Q: The target is the outer membrane protein assembly factor BamE, from unclassified Betaproteobacteria, with this sequence: MYTRALILMAALLCALPATAADPAPRGMPFEVYIRLEHGMTEGELVLRAGKPDHQSWDNVREGLKSYYYFPTLANPFITTISLRSGRIVDIERTRKTL

The starting design is a 69-residue minibinder: DEADERDQKFIDKMMFKLMDLLYEKDEKKFDKALEEFEKHVKKIKNPEIRKSGRSLLTYFTQMRKEVFQ

A model of the two together, with the target as the first chain:
């Protein structure tokens, strides 16, 4: 039941302006992480996962950008999404423990 | 361009270093690394990259309070 509610909340956020991603960073929930796919657009990534905690242009000429989602106490993973020309080309998730 | 790439790589490197030191609870090394990071960020000429660095400084300063205090 909660999984369906989370999907509905994500769909609502997809229908809302991107401003819904401005709240304090929360990292990337596992449920969102497992549904990410290579080729997914940057816009869809932001709608599903929210604004990244940090982003960086790795190579502007090649269109390479990285999104970083930071760990929290409840979700101890740093998730790094590599984008090429606005689409996901790599997804890395590394556990950090306090 | 080339300086911007160097600054961006520095920010990314220090982000992971600070994150590692925070989670290892190495306060002394964390504080030294945070000071080094702040000094470099102040010298960044590209305003978008500098803003990104300042955002990270705010994040790690807040996390320092939560982890070490």
């Amino acid at each position: 039941m909660y999984t369906r509610a989370l999907i509905l909340m994500a769909a609502l956020l997809c229908a809302l302006p991107a401003t819904a991603a401005d709240p304090a960073p929360r990292g990337m929930p596992f449920e969102v992480y497992i549904r990410l796919e290579h080729g997914m657009t940057e816009g869809e990534l932001v709608l599903r996962a929210g604004k990244p905690d940090h982003q960086s242009w790795d190579n502007v000429r090649e269109g390479l950008k990285s999104y970083y989602y930071f760990p929290t106490l409840a979700n101890p993973f740093i998730t790094t999404i590599s984008l090429r020309s606005g689409r996901i080309v790599d997804i890395e998730r590394t556990r950090k423990t306090l | 361009d080339e300086a911007d790439e160097r600054d961006q790589k520095f920010i990314d490197k220090m982000m992971f270093k600070l994150m590692d030191l925070l989670y290892e609870k190495d306060e002394k090394k964390f504080d030294k690394a945070l000071e080094e990071f702040e000094k470099h960020v102040k010298k960044i000429k590209n305003p978008e990259i500098r803003k990104s660095g300042r955002s990270l400084l705010t994040y790690f300063t807040q996390m320092r309070k939560e982890v070490f205090q």

How does it sit on the target?

A: Every structure and binding effect described here is a computed prediction, however plausible, and none is a measurement. The binder meets a patch of strands and loops with its first and third helices. On helix 1, Gln8 hydrogen-bonds to the target's Ser56, and Asp12 to both His54 and Ser56, although Asp12 also lies near the like charge of the target's Asp58. Met15 rests against the target's His54, Tyr68 and Phe70, Phe16 against Tyr68, and Met19 against Phe70 and Pro71. Further along, Asp20 forms a salt bridge with the target's Lys96, while Tyr23 lies across Pro71, Lys96, Thr97 and Leu98. On helix 3, Ser52 hydrogen-bonds to the target's His54, Leu56 touches His54 and Phe70, and Tyr59 leans on Phe70. This design is the first baseline for comparison.

Q: What does Met19→Gln do in helix 1?

A: The modelled interaction gets weaker, so the baseline stays. Methionine lies against the target's Phe70 and Pro71, but the glutamine variant cannot be placed reliably, leaving its contacts unknown. Glutamine has a similar length and ends in a polar amide, which is probably a poor partner for those nonpolar rings.

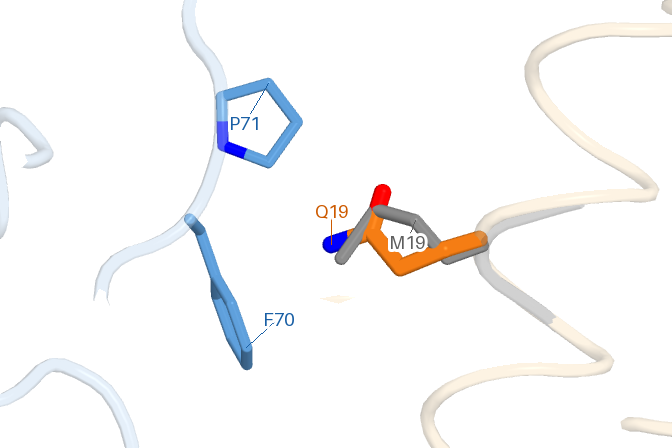
Met19→Gln beside the target's Phe70 and Pro71, with the variant laid onto the earlier pose, the old side chain gray, the new one orange and target residues blue. Dashes in these pictures mark polar contacts in a single prediction; a bond that most other predictions lack is treated as absent in the text.

Q: And Met19→Val?

A: This also weakens the modelled interaction and is dropped. Again the binder's placement is uncertain. Valine is nonpolar, but it is short and branches next to the backbone, so it may fail to reach the target's Phe70 and Pro71. It is also less suited to a helix than methionine.

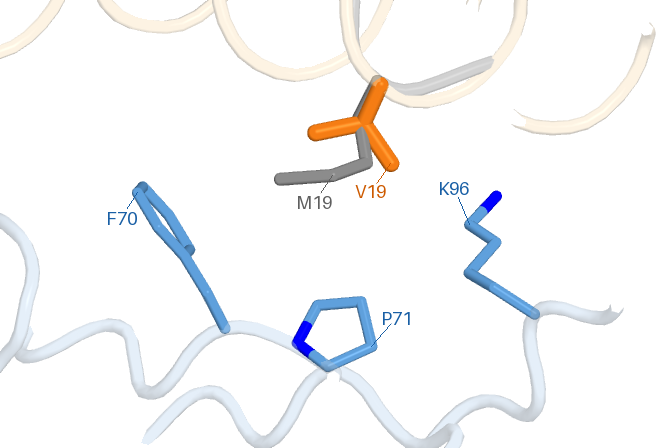
Met19→Val laid onto the earlier pose, with the target's Phe70, Pro71 and Lys96.

Q: What comes of Ser52→Thr/Leu56→Tyr in helix 3?

A: The pair gives a weaker modelled interaction and is not kept. In the baseline, both residues meet the target's His54, and Leu56 also meets Phe70. No trustworthy arrangement emerges for the variant. Tyrosine could crowd the space that leucine fills, or threonine's branch could disturb the helix, but their effects cannot be separated.

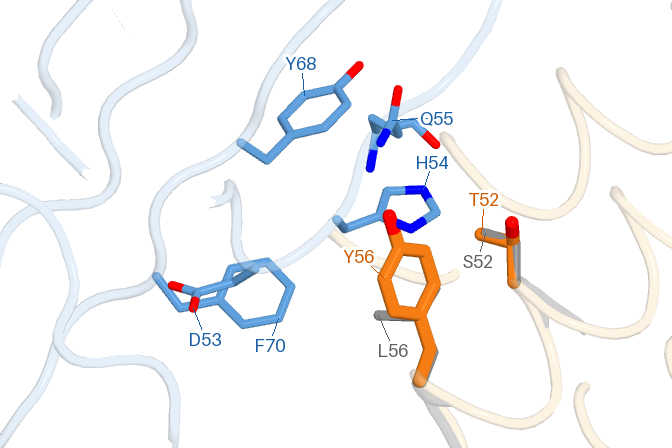
Ser52→Thr/Leu56→Tyr laid onto the earlier pose, near the target's Asp53, His54, Gln55, Tyr68 and Phe70.

Q: How does Glu36→Gln fare?

A: The modelled interaction is essentially unchanged, and the baseline stands. This helix 2 position makes no lasting contact with the target as either residue, which probably explains why removing its charge matters so little.

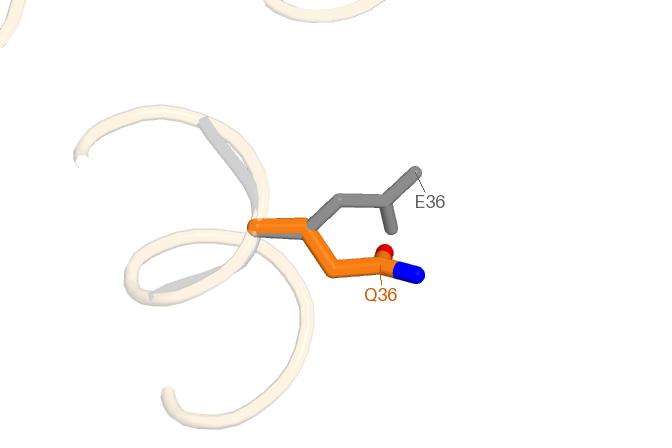
Glu36→Gln, with the old binder laid onto the new pose and no target residue close enough to draw.

Q: What about His40→Tyr, in the same helix?

A: It leaves the modelled interaction about where it was and is not adopted. Neither the histidine nor the larger tyrosine ring engages the target consistently.

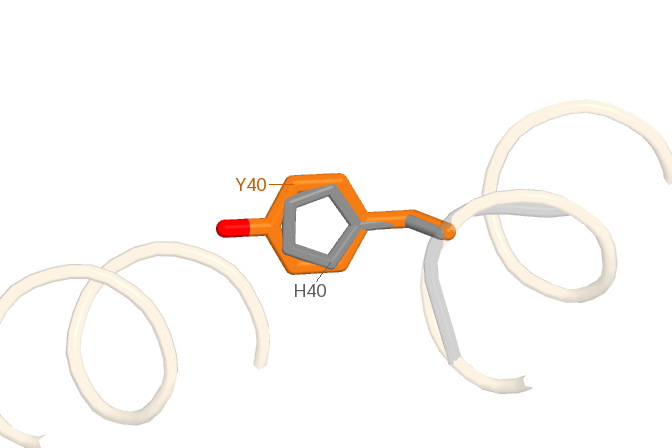
His40→Tyr, with the old binder laid onto the new pose and no target residue within drawing range.

Q: What happens with Gln8→Val/Met19→Val?

A: The modelled interaction weakens, and both mutations are discarded. The variant's position on the target is in doubt. Valine's side chain cannot make the hydrogen bond that Gln8 offers the target's Ser56, but Met19→Val is already unfavorable alone, so this says little about position 8.

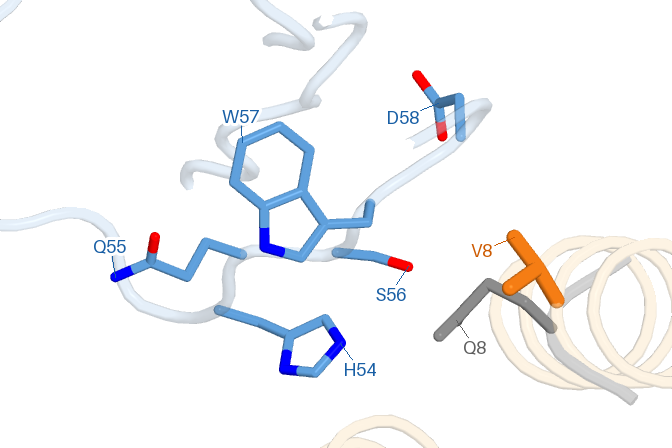
Gln8→Val near the target's His54, Gln55, Ser56, Trp57 and Asp58.

Q: And Glu66→Gln in helix 3?

A: There is no real change in the modelled interaction, so the starting design remains the baseline. Neither the acid nor the amide holds a stable contact with the target here, and the charge appears unimportant in this setting.

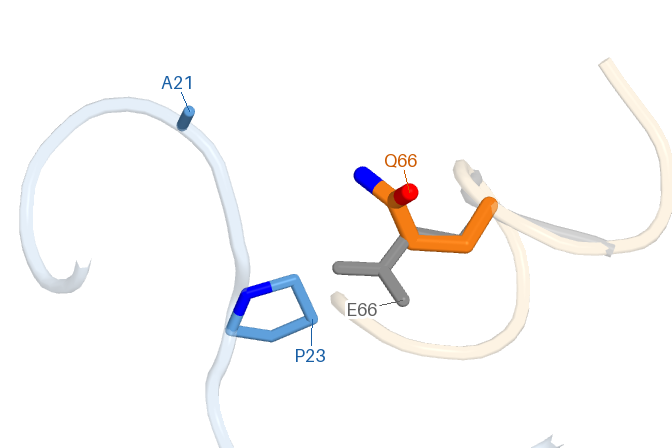
Glu66→Gln near the target's Ala21 and Pro23, with the old binder laid onto the new pose.

Q: What is the effect of Ile11→Leu/Tyr23→Met in helix 1?

A: The modelled interaction gets much stronger, and this variant becomes the baseline. Position 11 only grazes the target's His54, before and after. Where Tyr23 spans the target's Pro71, Lys96, Thr97 and Leu98, Met23 rests mainly on Lys96. The binder also loses the Gln8 hydrogen bond to the target's Ser56 and the Asp20 salt bridge to Lys96.

These losses do not explain a gain. Perhaps flexible methionine lets the helix settle more comfortably, or leucine favors the helix more than isoleucine does, but neither mutation can take the credit alone.

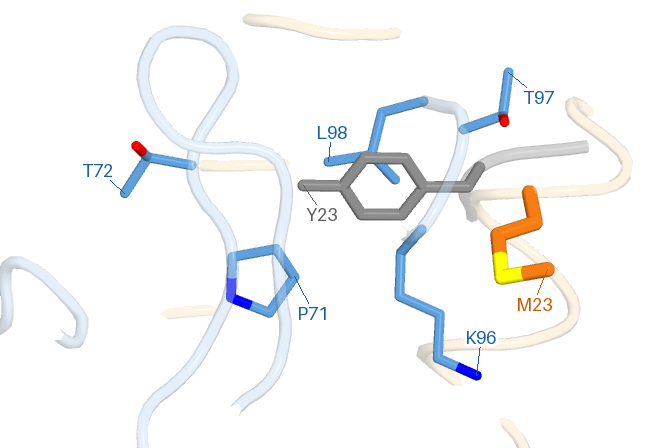
Tyr23→Met with the target's Pro71, Thr72, Lys96, Thr97 and Leu98.

Q: What does Tyr59→Phe do in helix 3?

A: It makes the modelled interaction much weaker and is rejected. In this baseline, Tyr59 leans on the target's Phe70 and hydrogen-bonds to the backbone of Pro71. Phenylalanine keeps the ring contact but lacks the hydroxyl for that bond. The binder's Met19 gains a contact with the target's Ile78, which does not compensate. Since the hydroxyl is the only chemical difference, its bond likely anchors helix 3 to the target's loop.

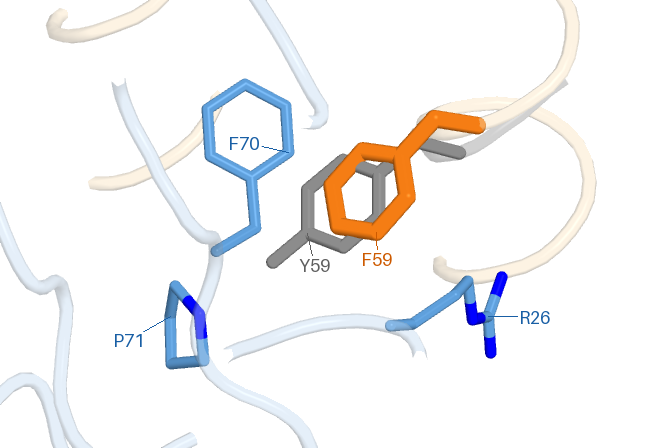
Tyr59→Phe beside the target's Arg26, Phe70 and Pro71.

Q: How about Met15→Phe/Lys25→Glu?

A: A far weaker modelled interaction results, and the baseline holds. Met15 fits among the target's His54, Tyr68 and Phe70, while Lys25, in the loop after helix 1, hydrogen-bonds to the backbone of the target's Leu98. The variant has no dependable predicted placement. A rigid ring may not fit where methionine bends, and glutamate reverses the charge and cannot donate a hydrogen bond as lysine does. Either or both could be responsible.

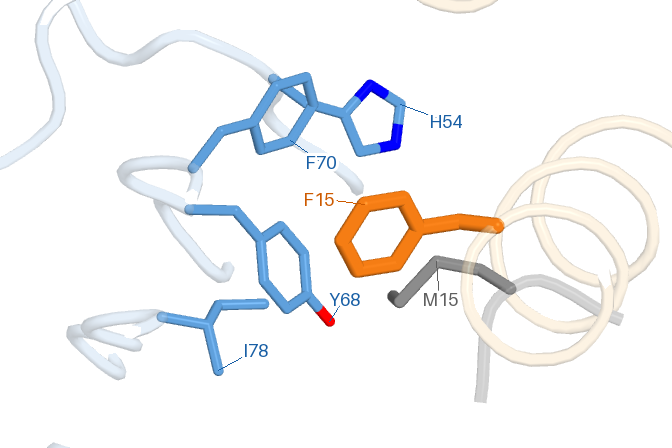
Met15→Phe among the target's His54, Tyr68, Phe70 and Ile78.

Q: And Asp1→Ser, at the binder's N-terminus?

A: The modelled interaction strengthens, so Ser1 joins the baseline. Neither residue makes a persistent contact with the target, and the contacts therefore offer no explanation. An indirect effect of removing a negative charge is possible, but that is a guess.

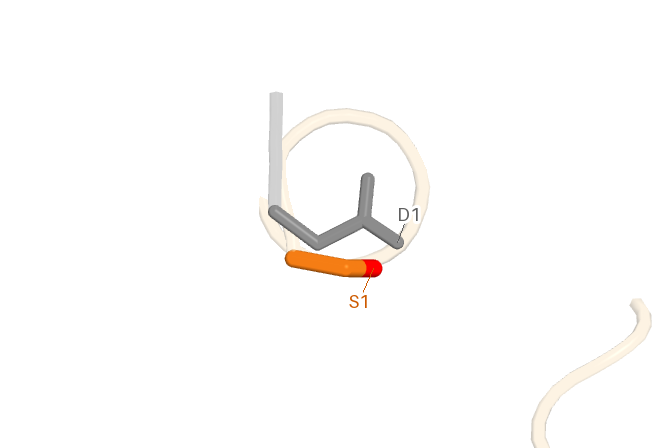
Asp1→Ser, with no target residue near enough to be drawn.

Q: What follows from Leu22→Val/Met23→Leu?

A: Together they make the modelled interaction much weaker, and neither is kept. Leu22 touches the target's Leu98, whereas the shorter valine loses hold of it. Met23, here against the target's Lys96 and Thr97, gives way to a leucine against Lys96 and Leu98. The binder's Lys25 also loses its hydrogen bond to the Leu98 backbone. This end of helix 1 seems sensitive to side-chain shape, though the blame cannot be divided.

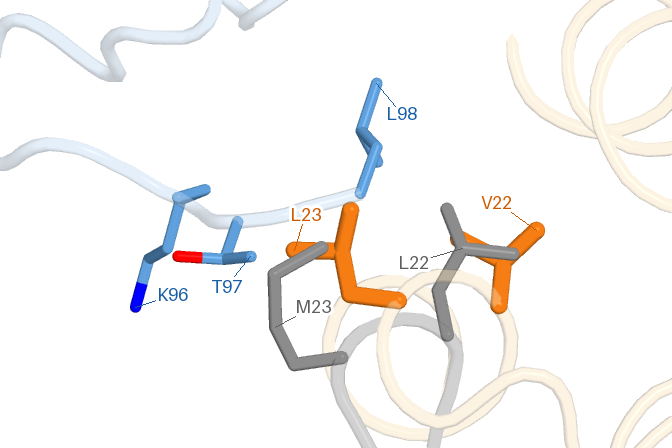
Leu22→Val/Met23→Leu next to the target's Lys96, Thr97 and Leu98.

Q: What does Lys25→Arg do?

A: The modelled interaction gets weaker, so lysine stays. Arginine retains both the positive charge and the hydrogen bond to the backbone of the target's Leu98, so the contacts do not account for the decline. Its broader tip may simply fit less well.

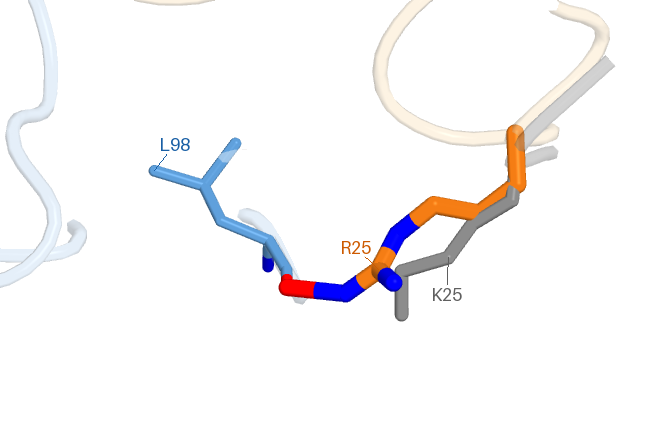
Lys25→Arg with the target's Leu98.

Q: How does Ser52→Leu turn out?

A: It gives a stronger modelled interaction and is carried into the baseline. Serine's hydrogen bond to the target's His54 is replaced by leucine lying against that residue. Nearby, the binder's Leu11 now makes firmer contact with His54, and Gln8 regains its contact and hydrogen bond with the target's Ser56. An exposed hydrogen bond competes with water and can be worth little, so covering the histidine with a longer nonpolar side chain plausibly contributes more.

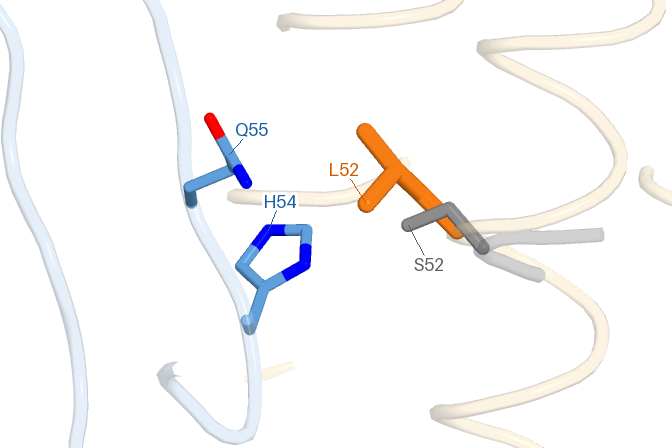
Ser52→Leu beside the target's His54 and Gln55.

Q: What about Met19→Phe?

A: The modelled interaction holds roughly level, and methionine is retained. Met19 now meets the target's Phe70, Pro71 and Lys96. Phenylalanine keeps the Phe70 and Pro71 contacts and trades Lys96 for Ile78. Alongside the glutamine and valine variants, made on an earlier baseline, this suggests that the position needs a nonpolar side chain with enough reach.

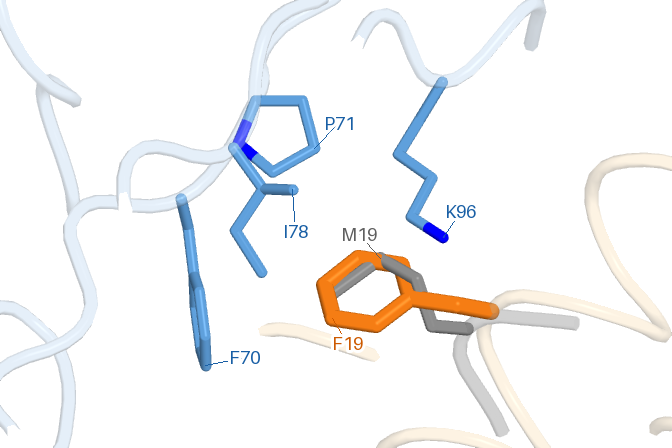
Met19→Phe with the target's Phe70, Pro71, Ile78 and Lys96.

Q: And Phe16→Glu in helix 1?

A: Little changes in the modelled interaction, so the baseline is unaltered. Phenylalanine touches the target's Tyr68 and glutamate finds no regular partner, while the binder's Tyr59 gains contact with the target's Pro71. The Phe16 contact appears dispensable, or its loss is offset by that adjustment.

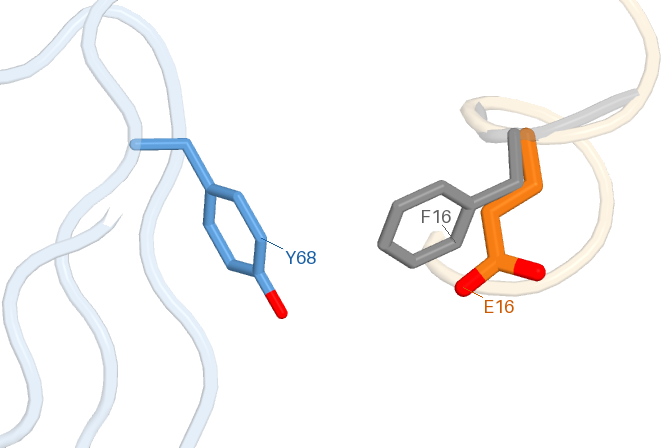
Phe16→Glu beside the target's Tyr68.

Q: What does Phe16→Leu/Gln62→Arg do?

A: The modelled interaction becomes weaker, and the pair is set aside. Leu16 loses the contact with the target's Tyr68. In helix 3, Gln62 has no settled partner, whereas arginine reaches the target's Ala24. The binder's Met19 also loses touch with the target's Lys96. Because glutamate at position 16 gives up Tyr68 without a clear cost, arginine is a reasonable suspect, but it is not tested alone.

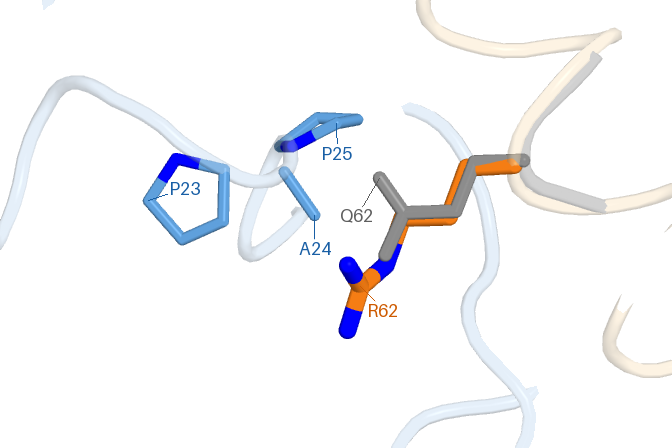
Gln62→Arg near the target's Pro23, Ala24 and Pro25.

Q: Which design comes out best overall?

A: It is the one carrying Asp1→Ser/Ile11→Leu/Tyr23→Met/Ser52→Leu: SEADERDQKFLDKMMFKLMDLLMEKDEKKFDKALEEFEKHVKKIKNPEIRKLGRSLLTYFTQMRKEVFQ

Its modelled interaction is much stronger than the starting design's, and its interface is predicted with confidence. In it, the binder's Tyr59 also touches the target's Pro25, Met63 meets Leu98, and Glu66 lies against Leu73.

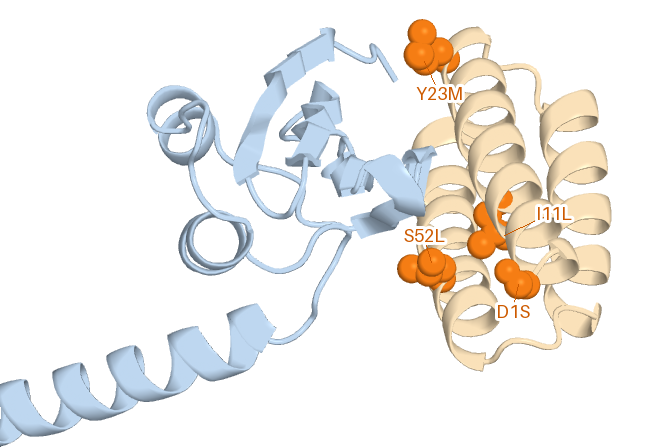
The whole final complex, with the target pale blue, the binder pale orange and side chains that differ from the start as orange spheres.

Q: What does this target want from a binder?

A: The predictions favor nonpolar cover over the target's His54, Phe70 and Pro71, supplied by the binder's Leu11, Met15, Met19, Leu52 and Leu56. Position 19 suits a long nonpolar side chain, methionine or phenylalanine, and position 52 prefers leucine to serine. Position 59 calls for tyrosine, whose hydroxyl bonds to the backbone of the target's Pro71.

At one end of the interface, the favored design has Gln8 and Asp12 hydrogen-bonding to the target's Ser56, with Asp12 also bonding to His54. At the other, Leu22, Met23 and Lys25 hold the target's Lys96 and Leu98. Binder position 16 tolerates glutamate, and the changes in helix 2 make little difference.

The predictions argue against glutamine or valine at binder position 19, phenylalanine at 59 and arginine at 25. They also disfavor Ser52→Thr/Leu56→Tyr, Met15→Phe/Lys25→Glu, Leu22→Val/Met23→Leu and Phe16→Leu/Gln62→Arg, though only as pairs, with the role of each mutation unresolved.